# Nanobody design against Q9FT69

The target is the protein with UniProt accession Q9FT69, possibly a single domain of it: LSTWVAHKDCLVLAATGSGKSLCFQIPALLTGKVVVVISPLISLMHDQCLKLSRHKVSACFLGSGQLDNCIEEKAMQGMYQIIYVCPETVVRLIKPLQKLAKTHGIALFAIDEAHCVSKWGHDFRPHYRKLSVLRENFCASNLEFLEYDVPIMALTATATVNVQEDILESLHLSKET

Starting nanobody (both chains are numbered sequentially as shown): QLQLVETGGGLVKPGGSLRLSCVVSGFTFSHYAMAWVRQAPGKELEWVSGISPSGGRIYYKDSVKGRFTISTDNAKNTLYLQMSSLKPEDTAVYYCARYSRDYSYTMFDYWGQGTQVTVSS

Structure prediction before any mutation:
Amino acid sequence: LSTWVAHKDCLVLAATGSGKSLCFQIPALLTGKVVVVISPLISLMHDQCLKLSRHKVSACFLGSGQLDNCIEEKAMQGMYQIIYVCPETVVRLIKPLQKLAKTHGIALFAIDEAHCVSKWGHDFRPHYRKLSVLRENFCASNLEFLEYDVPIMALTATATVNVQEDILESLHLSKET
Amino acid sequence: QLQLVETGGGLVKPGGSLRLSCVVSGFTFSHYAMAWVRQAPGKELEWVSGISPSGGRIYYKDSVKGRFTISTDNAKNTLYLQMSSLKPEDTAVYYCARYSRDYSYTMFDYWGQGTQVTVSS
């Protein structure tokens, strides 16, 4: 397991069911800032939001599986503390998310199932390879209101060394762009 | 007196088919998105499928896509789930649920009592 805790990018390696979602949920609760979670499946986003609503945590998901047209607008106005979003949707929402970061703050971006970025993995998803735009668009050098780059937390249950290296390189977590 | 009543569950062999129905009363059915959510014994609730009020947007959990079909009949205020190519892992209690128009505290604001689906050889 590798855990990066210094308010910088990190890769979390934790078994399924071990509570790895708490790694991004707790920062939202402690800081009062928004956490944006990238997830690969509509069903996973539904299940997470359903679970959080039972614990009275304000959360939503955005993307093709969203049936209520008003949720995206409400989310960009800061109504939800945790926003789940599919990879292709977060790329479309870069500009609104920059505004949200200015008005309410974004504590981190969590990339769940980060092994999906790797062609060496069992569950490759091409849209995950575009997520390097998060580093490029939420760094302090590009957004004057930021004092620090918004941290990126990559999470996966299983990853070989090759997959871990592909995650870090593909998401630009180990170097500046 | 808002009610959602599921029917159509039962025991079926792998590869078989069932059609679930959810008859709705107490609200304007055509104004709300609806979903099927299931729960296997001892497991968490699991979203299966959702359909927009107009029926124009339909989404499925990947593991059921191609095997299940969600639909509505607004004249009968009924939500359907046609299940085919059933597998043992589809065994669960199936609930119909209404999406809340306010996600602040709950995604689904009303639930049916559930109908049992058992897939076993």

All structures and outcomes here are computational predictions, and none has been measured in a laboratory.

## Round 1

The nanobody receives Y59→N + T106→Y + M107→H, in CDR2 and CDR3. The starting design has no reliable placement on the target, so the original residues have no assignable contacts. The combination is predicted to be neutral. The variant is just as poorly placed, and the starting design remains the baseline.

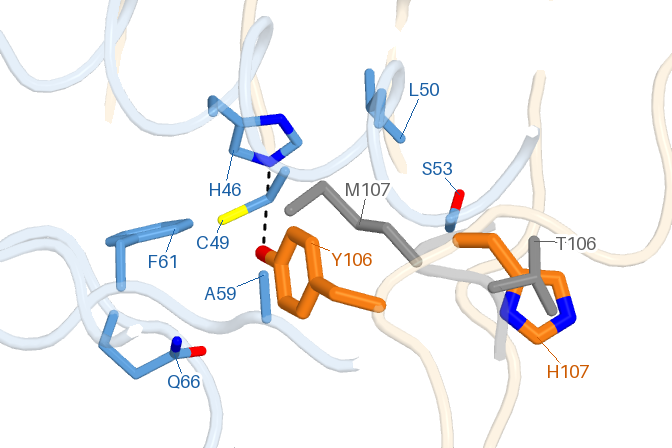
Binder mutations T106→Y + M107→H, with old side chains in gray, new ones in orange and target residues, including H46, L50 and S53, in blue. Dashes in these pictures mark polar contacts in a single prediction; the text counts only contacts that most of the models share.

## Round 2

Y103→W + S104→T + T106→N alters three CDR3 residues, again without defined contacts. Predicted affinity increases, and this variant becomes the baseline.

A defined pose emerges, with binder W103 lying against target C60, F61, Q66, I71 and Y80. Binder T104 grazes target S58, M79 and Y80, and binder N106 grazes target S53. The large indole plausibly anchors the loop on this mostly hydrophobic patch, although its effect is not isolated.

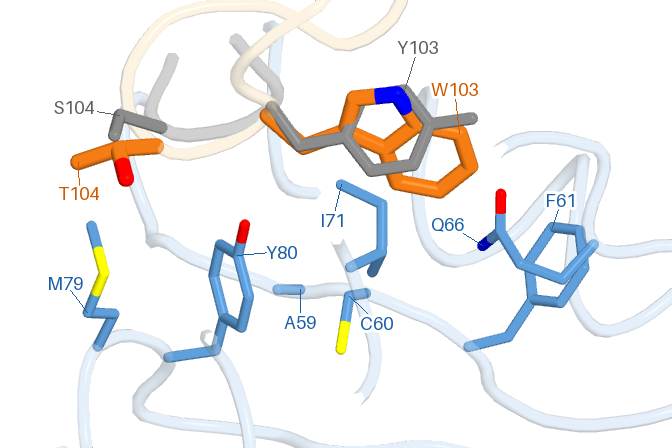
Binder mutations Y103→W + S104→T with target C60, F61, I71, M79 and Y80.

## Round 3

The next mutations are D102→F + W103→L + N106→Y. In the baseline, binder D102 lightly contacts target K74, M79 and Y80, while binder W103 covers the hydrophobic patch and N106 skims target S53. The set is computed to be strongly unfavorable and is discarded.

The nanobody can no longer be placed reliably. Leucine may be too small to replace the indole, but either accompanying mutation could also be responsible.

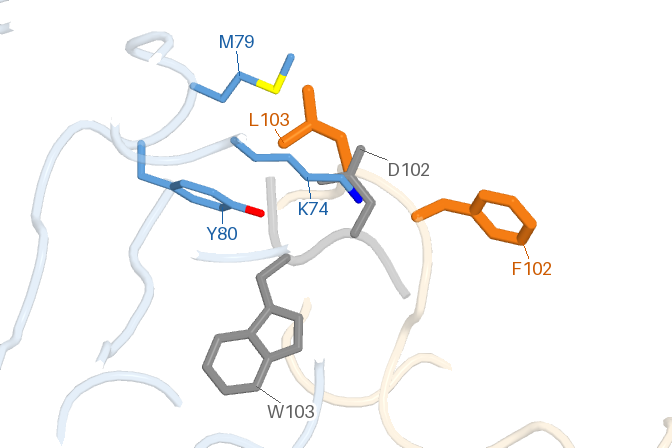
Binder mutations W103→L + D102→F with target K74, M79 and Y80, the old binder superimposed on the new pose.

## Round 4

In R98→K + Y105→R + N106→T, the first binder position has no persistent target contact, and the other two only brush target S53. Predicted affinity is essentially unchanged, so the baseline stays.

Binder T106 forms a hydrogen bond to target S53, and binder T104 settles against target Y80. These gains may be too small to matter, or may be offset elsewhere in the set.

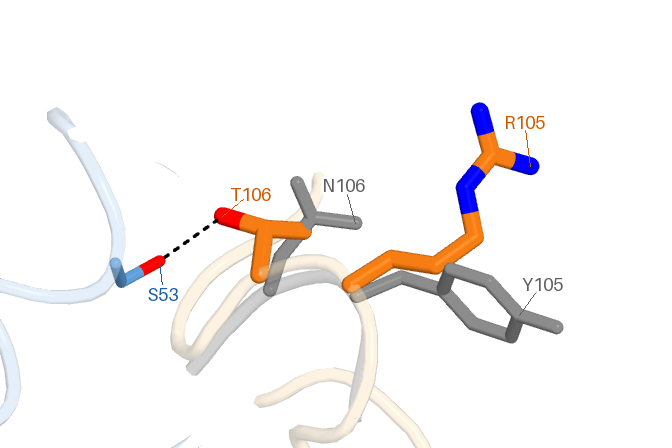
Binder mutations N106→T + Y105→R with target S53.

## Round 5

This round introduces A33→P + Y105→K + N106→T. Binder A33, in CDR1, rests on target L67, while the two CDR3 residues lightly touch target S53. The variant is expected to be a stronger binder, and all three mutations are carried forward.

Proline keeps the contact with target L67, and binder T106 again hydrogen-bonds to target S53. Binder T104 now packs against both target M79 and Y80. A better-seated CDR3 may contribute, but round 4 suggests that the hydrogen bond does not guarantee a gain.

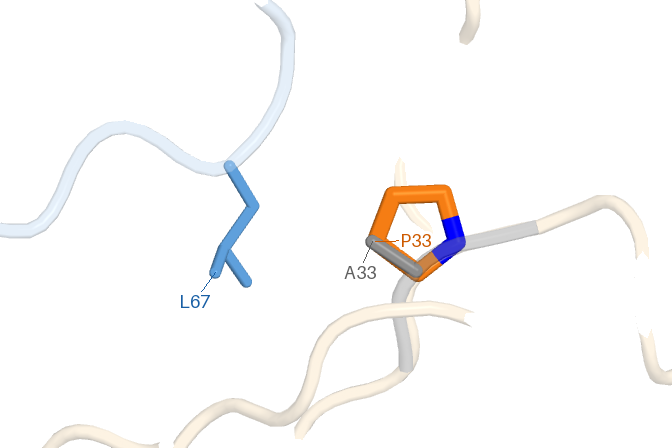
Binder mutation A33→P with target L67.

## Round 6

P33→H + R101→K + K105→R replaces binder residues that respectively pack against target L67, hydrogen-bond through the backbone to target K74 and graze target S53. Predicted affinity decreases, and the set is dropped.

Those contacts persist, and binder H33 also reaches target D68, but binder Y59 loses its packing against target I42. The bulkier histidine may shift the nanobody on the surface.

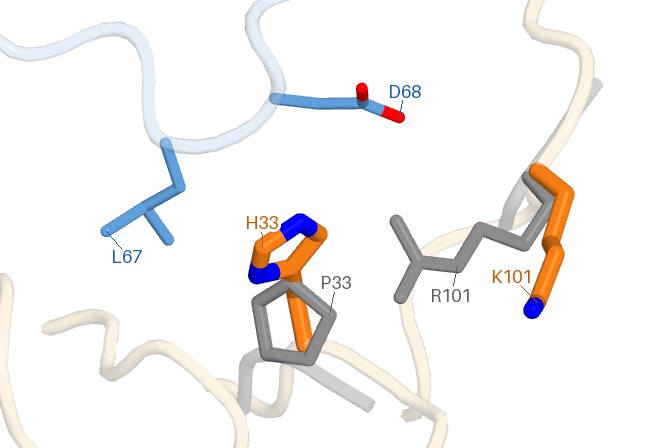
Binder mutations P33→H + R101→K with target L67 and D68.

## Round 7

The same binder positions, facing target L67, K74 and S53, now receive P33→A + R101→K + K105→N. This combination is predicted to be deleterious and is not kept. All three contacts survive, so they do not explain the decline.

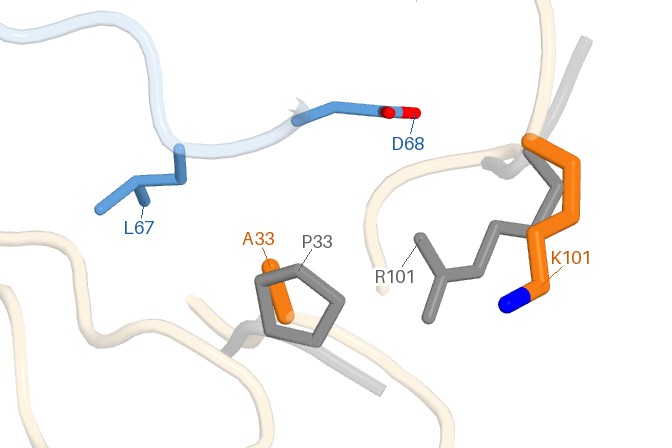
Binder mutations R101→K + P33→A with target L67 and D68.

## Round 8

P33→A + R101→K + K105→R again starts from the baseline's contacts with target L67, K74 and S53. The computed effect is about neutral, leaving the baseline in place.

Binder A33 and R105 retain their positions' contacts, while binder K101 only skims target D68 and K74. The variant differs from round 7 solely at binder position 105, where a long, positive side chain appears preferable to asparagine. It differs from round 6 solely at position 33, where alanine fares better than histidine, perhaps because of size.

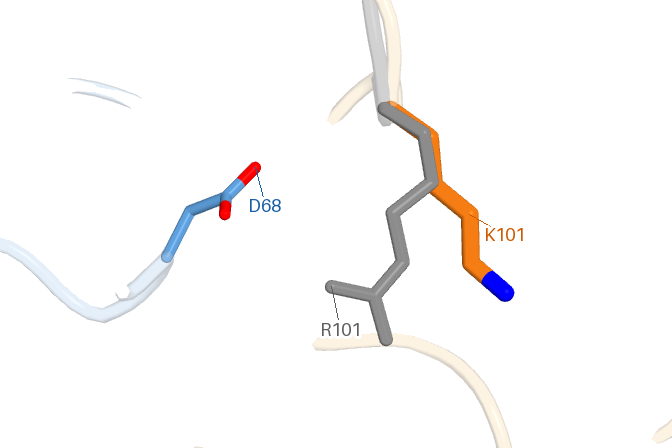
Binder mutation R101→K with target D68.

## Round 9

H31→R + P33→N + G50→S spans CDR1 and CDR2. Binder H31 has no stable target contact, P33 rests on target L67, and G50 brushes target H46 and L67. The mutations are computed to be favorable and enter the baseline.

Binder R31 makes no lasting contact, N33 stays on target L67, and S50 lightly touches target H46 and L67. Binder F108 gains packing against target H46. However, binder W47 loses its hydrogen bond to that histidine, and binder K61 and Y99 lose packing against target S43 and L67, respectively. This mixed exchange does not clearly account for the gain.

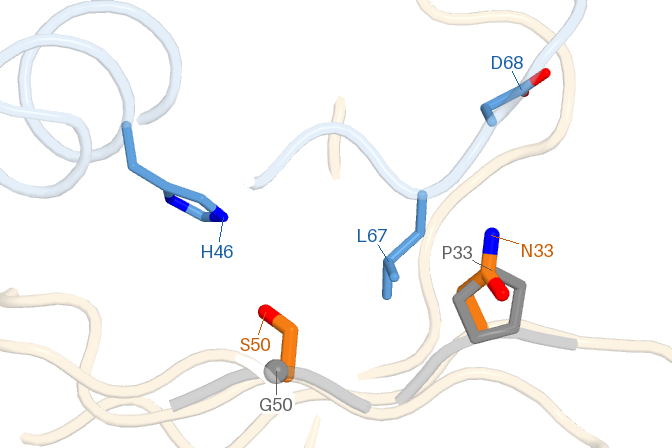
Binder mutations P33→N + G50→S with target H46, L67 and D68.

## Round 10

S50→N + S52→N enlarges two CDR2 serines that graze target L67, the first also grazing target H46. Predicted affinity holds about level, and both serines are retained.

Binder N50 hydrogen-bonds to the backbone of target G65 and packs against target L67, while binder N52 remains peripheral. Binder K61 and M107 gain packing against target S43 and F61, respectively. Binder R57, however, loses its hydrogen bond to the target Q66 backbone and its packing against target L67, which may cancel the gains.

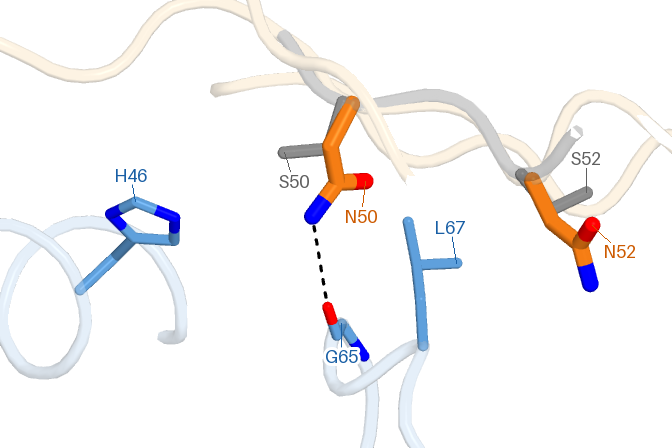
Binder mutations S50→N + S52→N with target H46, G65 and L67.

## Round 11

The single mutation R31→S removes a binder arginine that has no persistent target contact. The variant is expected to be a slightly weaker binder, so arginine stays. Serine makes no stable contact either, and any contribution from charge or loop conformation is conjectural.

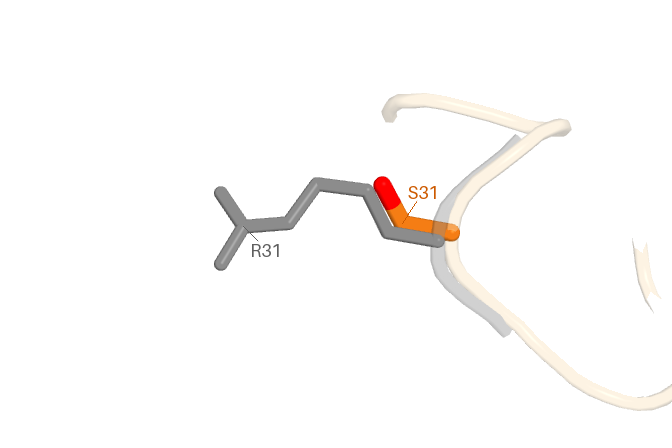
Binder mutation R31→S, with no target residue near enough to draw.

## Round 12

Here the set is R31→S + K61→R + R101→K. Binder R31 lacks a steady partner, framework K61 skims target S43 and D47, and binder R101 skims target D68 and K74. Together the mutations are predicted to be neutral, and none is adopted.

Binder R61 packs against target S43 and forms a salt bridge with target D47, while contacts at the other two positions are unchanged. The charge pair may offset the small cost of R31→S.

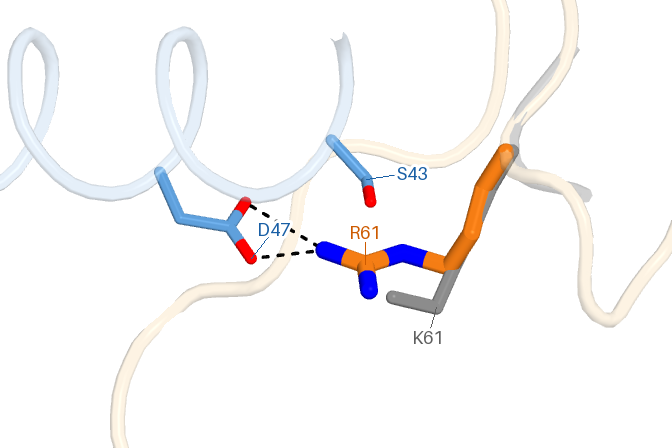
Binder mutation K61→R with target S43 and D47.

## Round 13

K65→Q + R101→K changes a framework lysine with no lasting target contact and the CDR3 arginine beside target D68 and K74. There is little change in predicted affinity, and the baseline stands. Binder Q65 remains unengaged and K101 keeps the same light contacts, consistent with minor roles for both side chains.

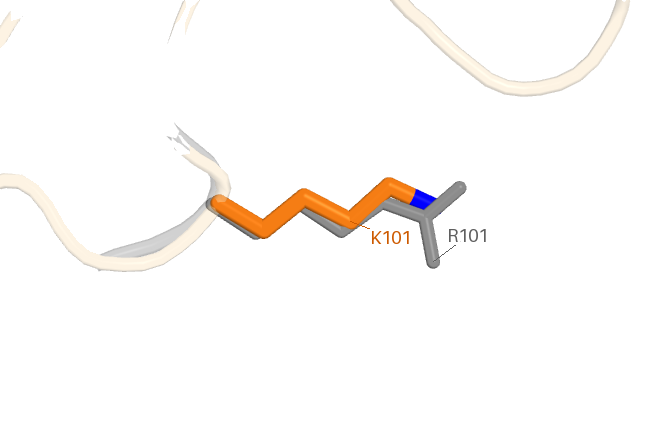
Binder mutation R101→K, with no target residue within drawing range.

## Round 14

I51→L exchanges a CDR2 residue in marginal contact with target L67 for its isomer. The mutation is computed to be neutral and is not carried forward.

Leucine keeps that marginal contact. Binder S52 gains packing against target L67, and the backbone of binder R101 hydrogen-bonds to target K74, but these additions apparently count for little.

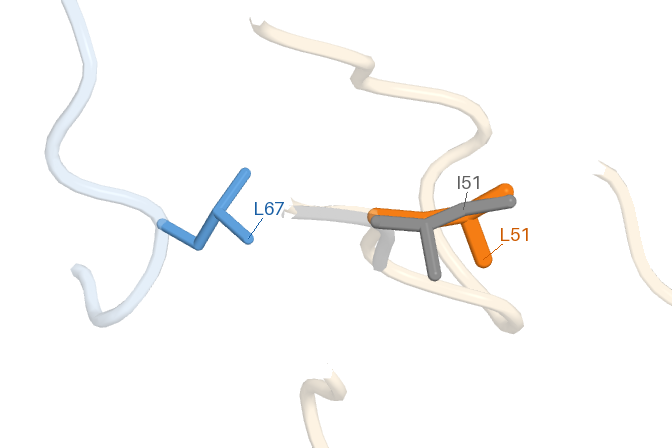
Binder mutation I51→L with target L67.

## Final design and interface preferences

The best design comes from round 9 and differs from the start by H31→R + A33→N + G50→S + Y103→W + S104→T + Y105→K, with position 106 restored to threonine. It is expected to be a far stronger binder than the start, although confidence in its modelled interface is only moderate.

Final sequence: QLQLVETGGGLVKPGGSLRLSCVVSGFTFSRYNMAWVRQAPGKELEWVSSISPSGGRIYYKDSVKGRFTISTDNAKNTLYLQMSSLKPEDTAVYYCARYSRDWTKTMFDYWGQGTQVTVSS

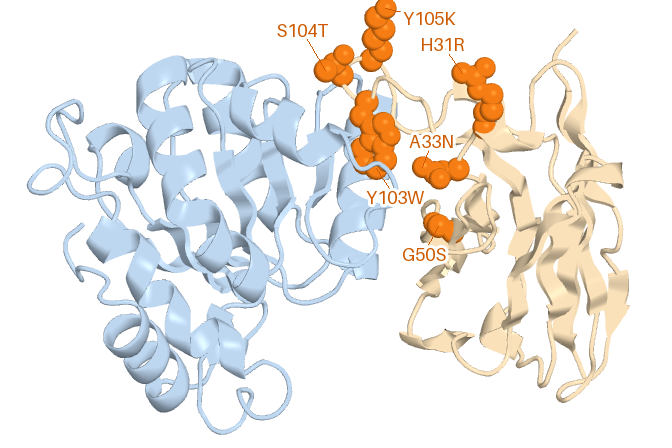
The final complex, with the target in pale blue, the binder in pale orange and side chains that differ from the start as orange spheres.

The predictions favor a binder that covers two largely hydrophobic areas. At the first, a large aromatic, binder W103, lies on target C60, F61, I71 and Y80, with the compact binder T104 against target M79 and Y80. At the second, the binder's nonpolar and aromatic L45, W47, Y99, M107, F108 and W111 cover the helix around target H46 and L50. Nearby, binder N33, R57 and Y59 gather around target L67.

Polar contacts complete the modelled interface. Binder T106 and the backbone of M107 hydrogen-bond to target S53, binder R57 bonds to the target loop at Q66, L67 and N69, and binder E44 forms a salt bridge with target K51. Many of these interface positions are never varied, so their importance is inferred from structure alone.

The predictions also lean toward lysine or arginine over asparagine at binder position 105, and slightly toward arginine over serine at 31. They disfavor histidine at 33 and, strongly, the combination D102→F + W103→L + N106→Y. Extra hydrogen bonds or salt bridges do not reliably raise predicted affinity, so each new contact is best weighed against any it displaces.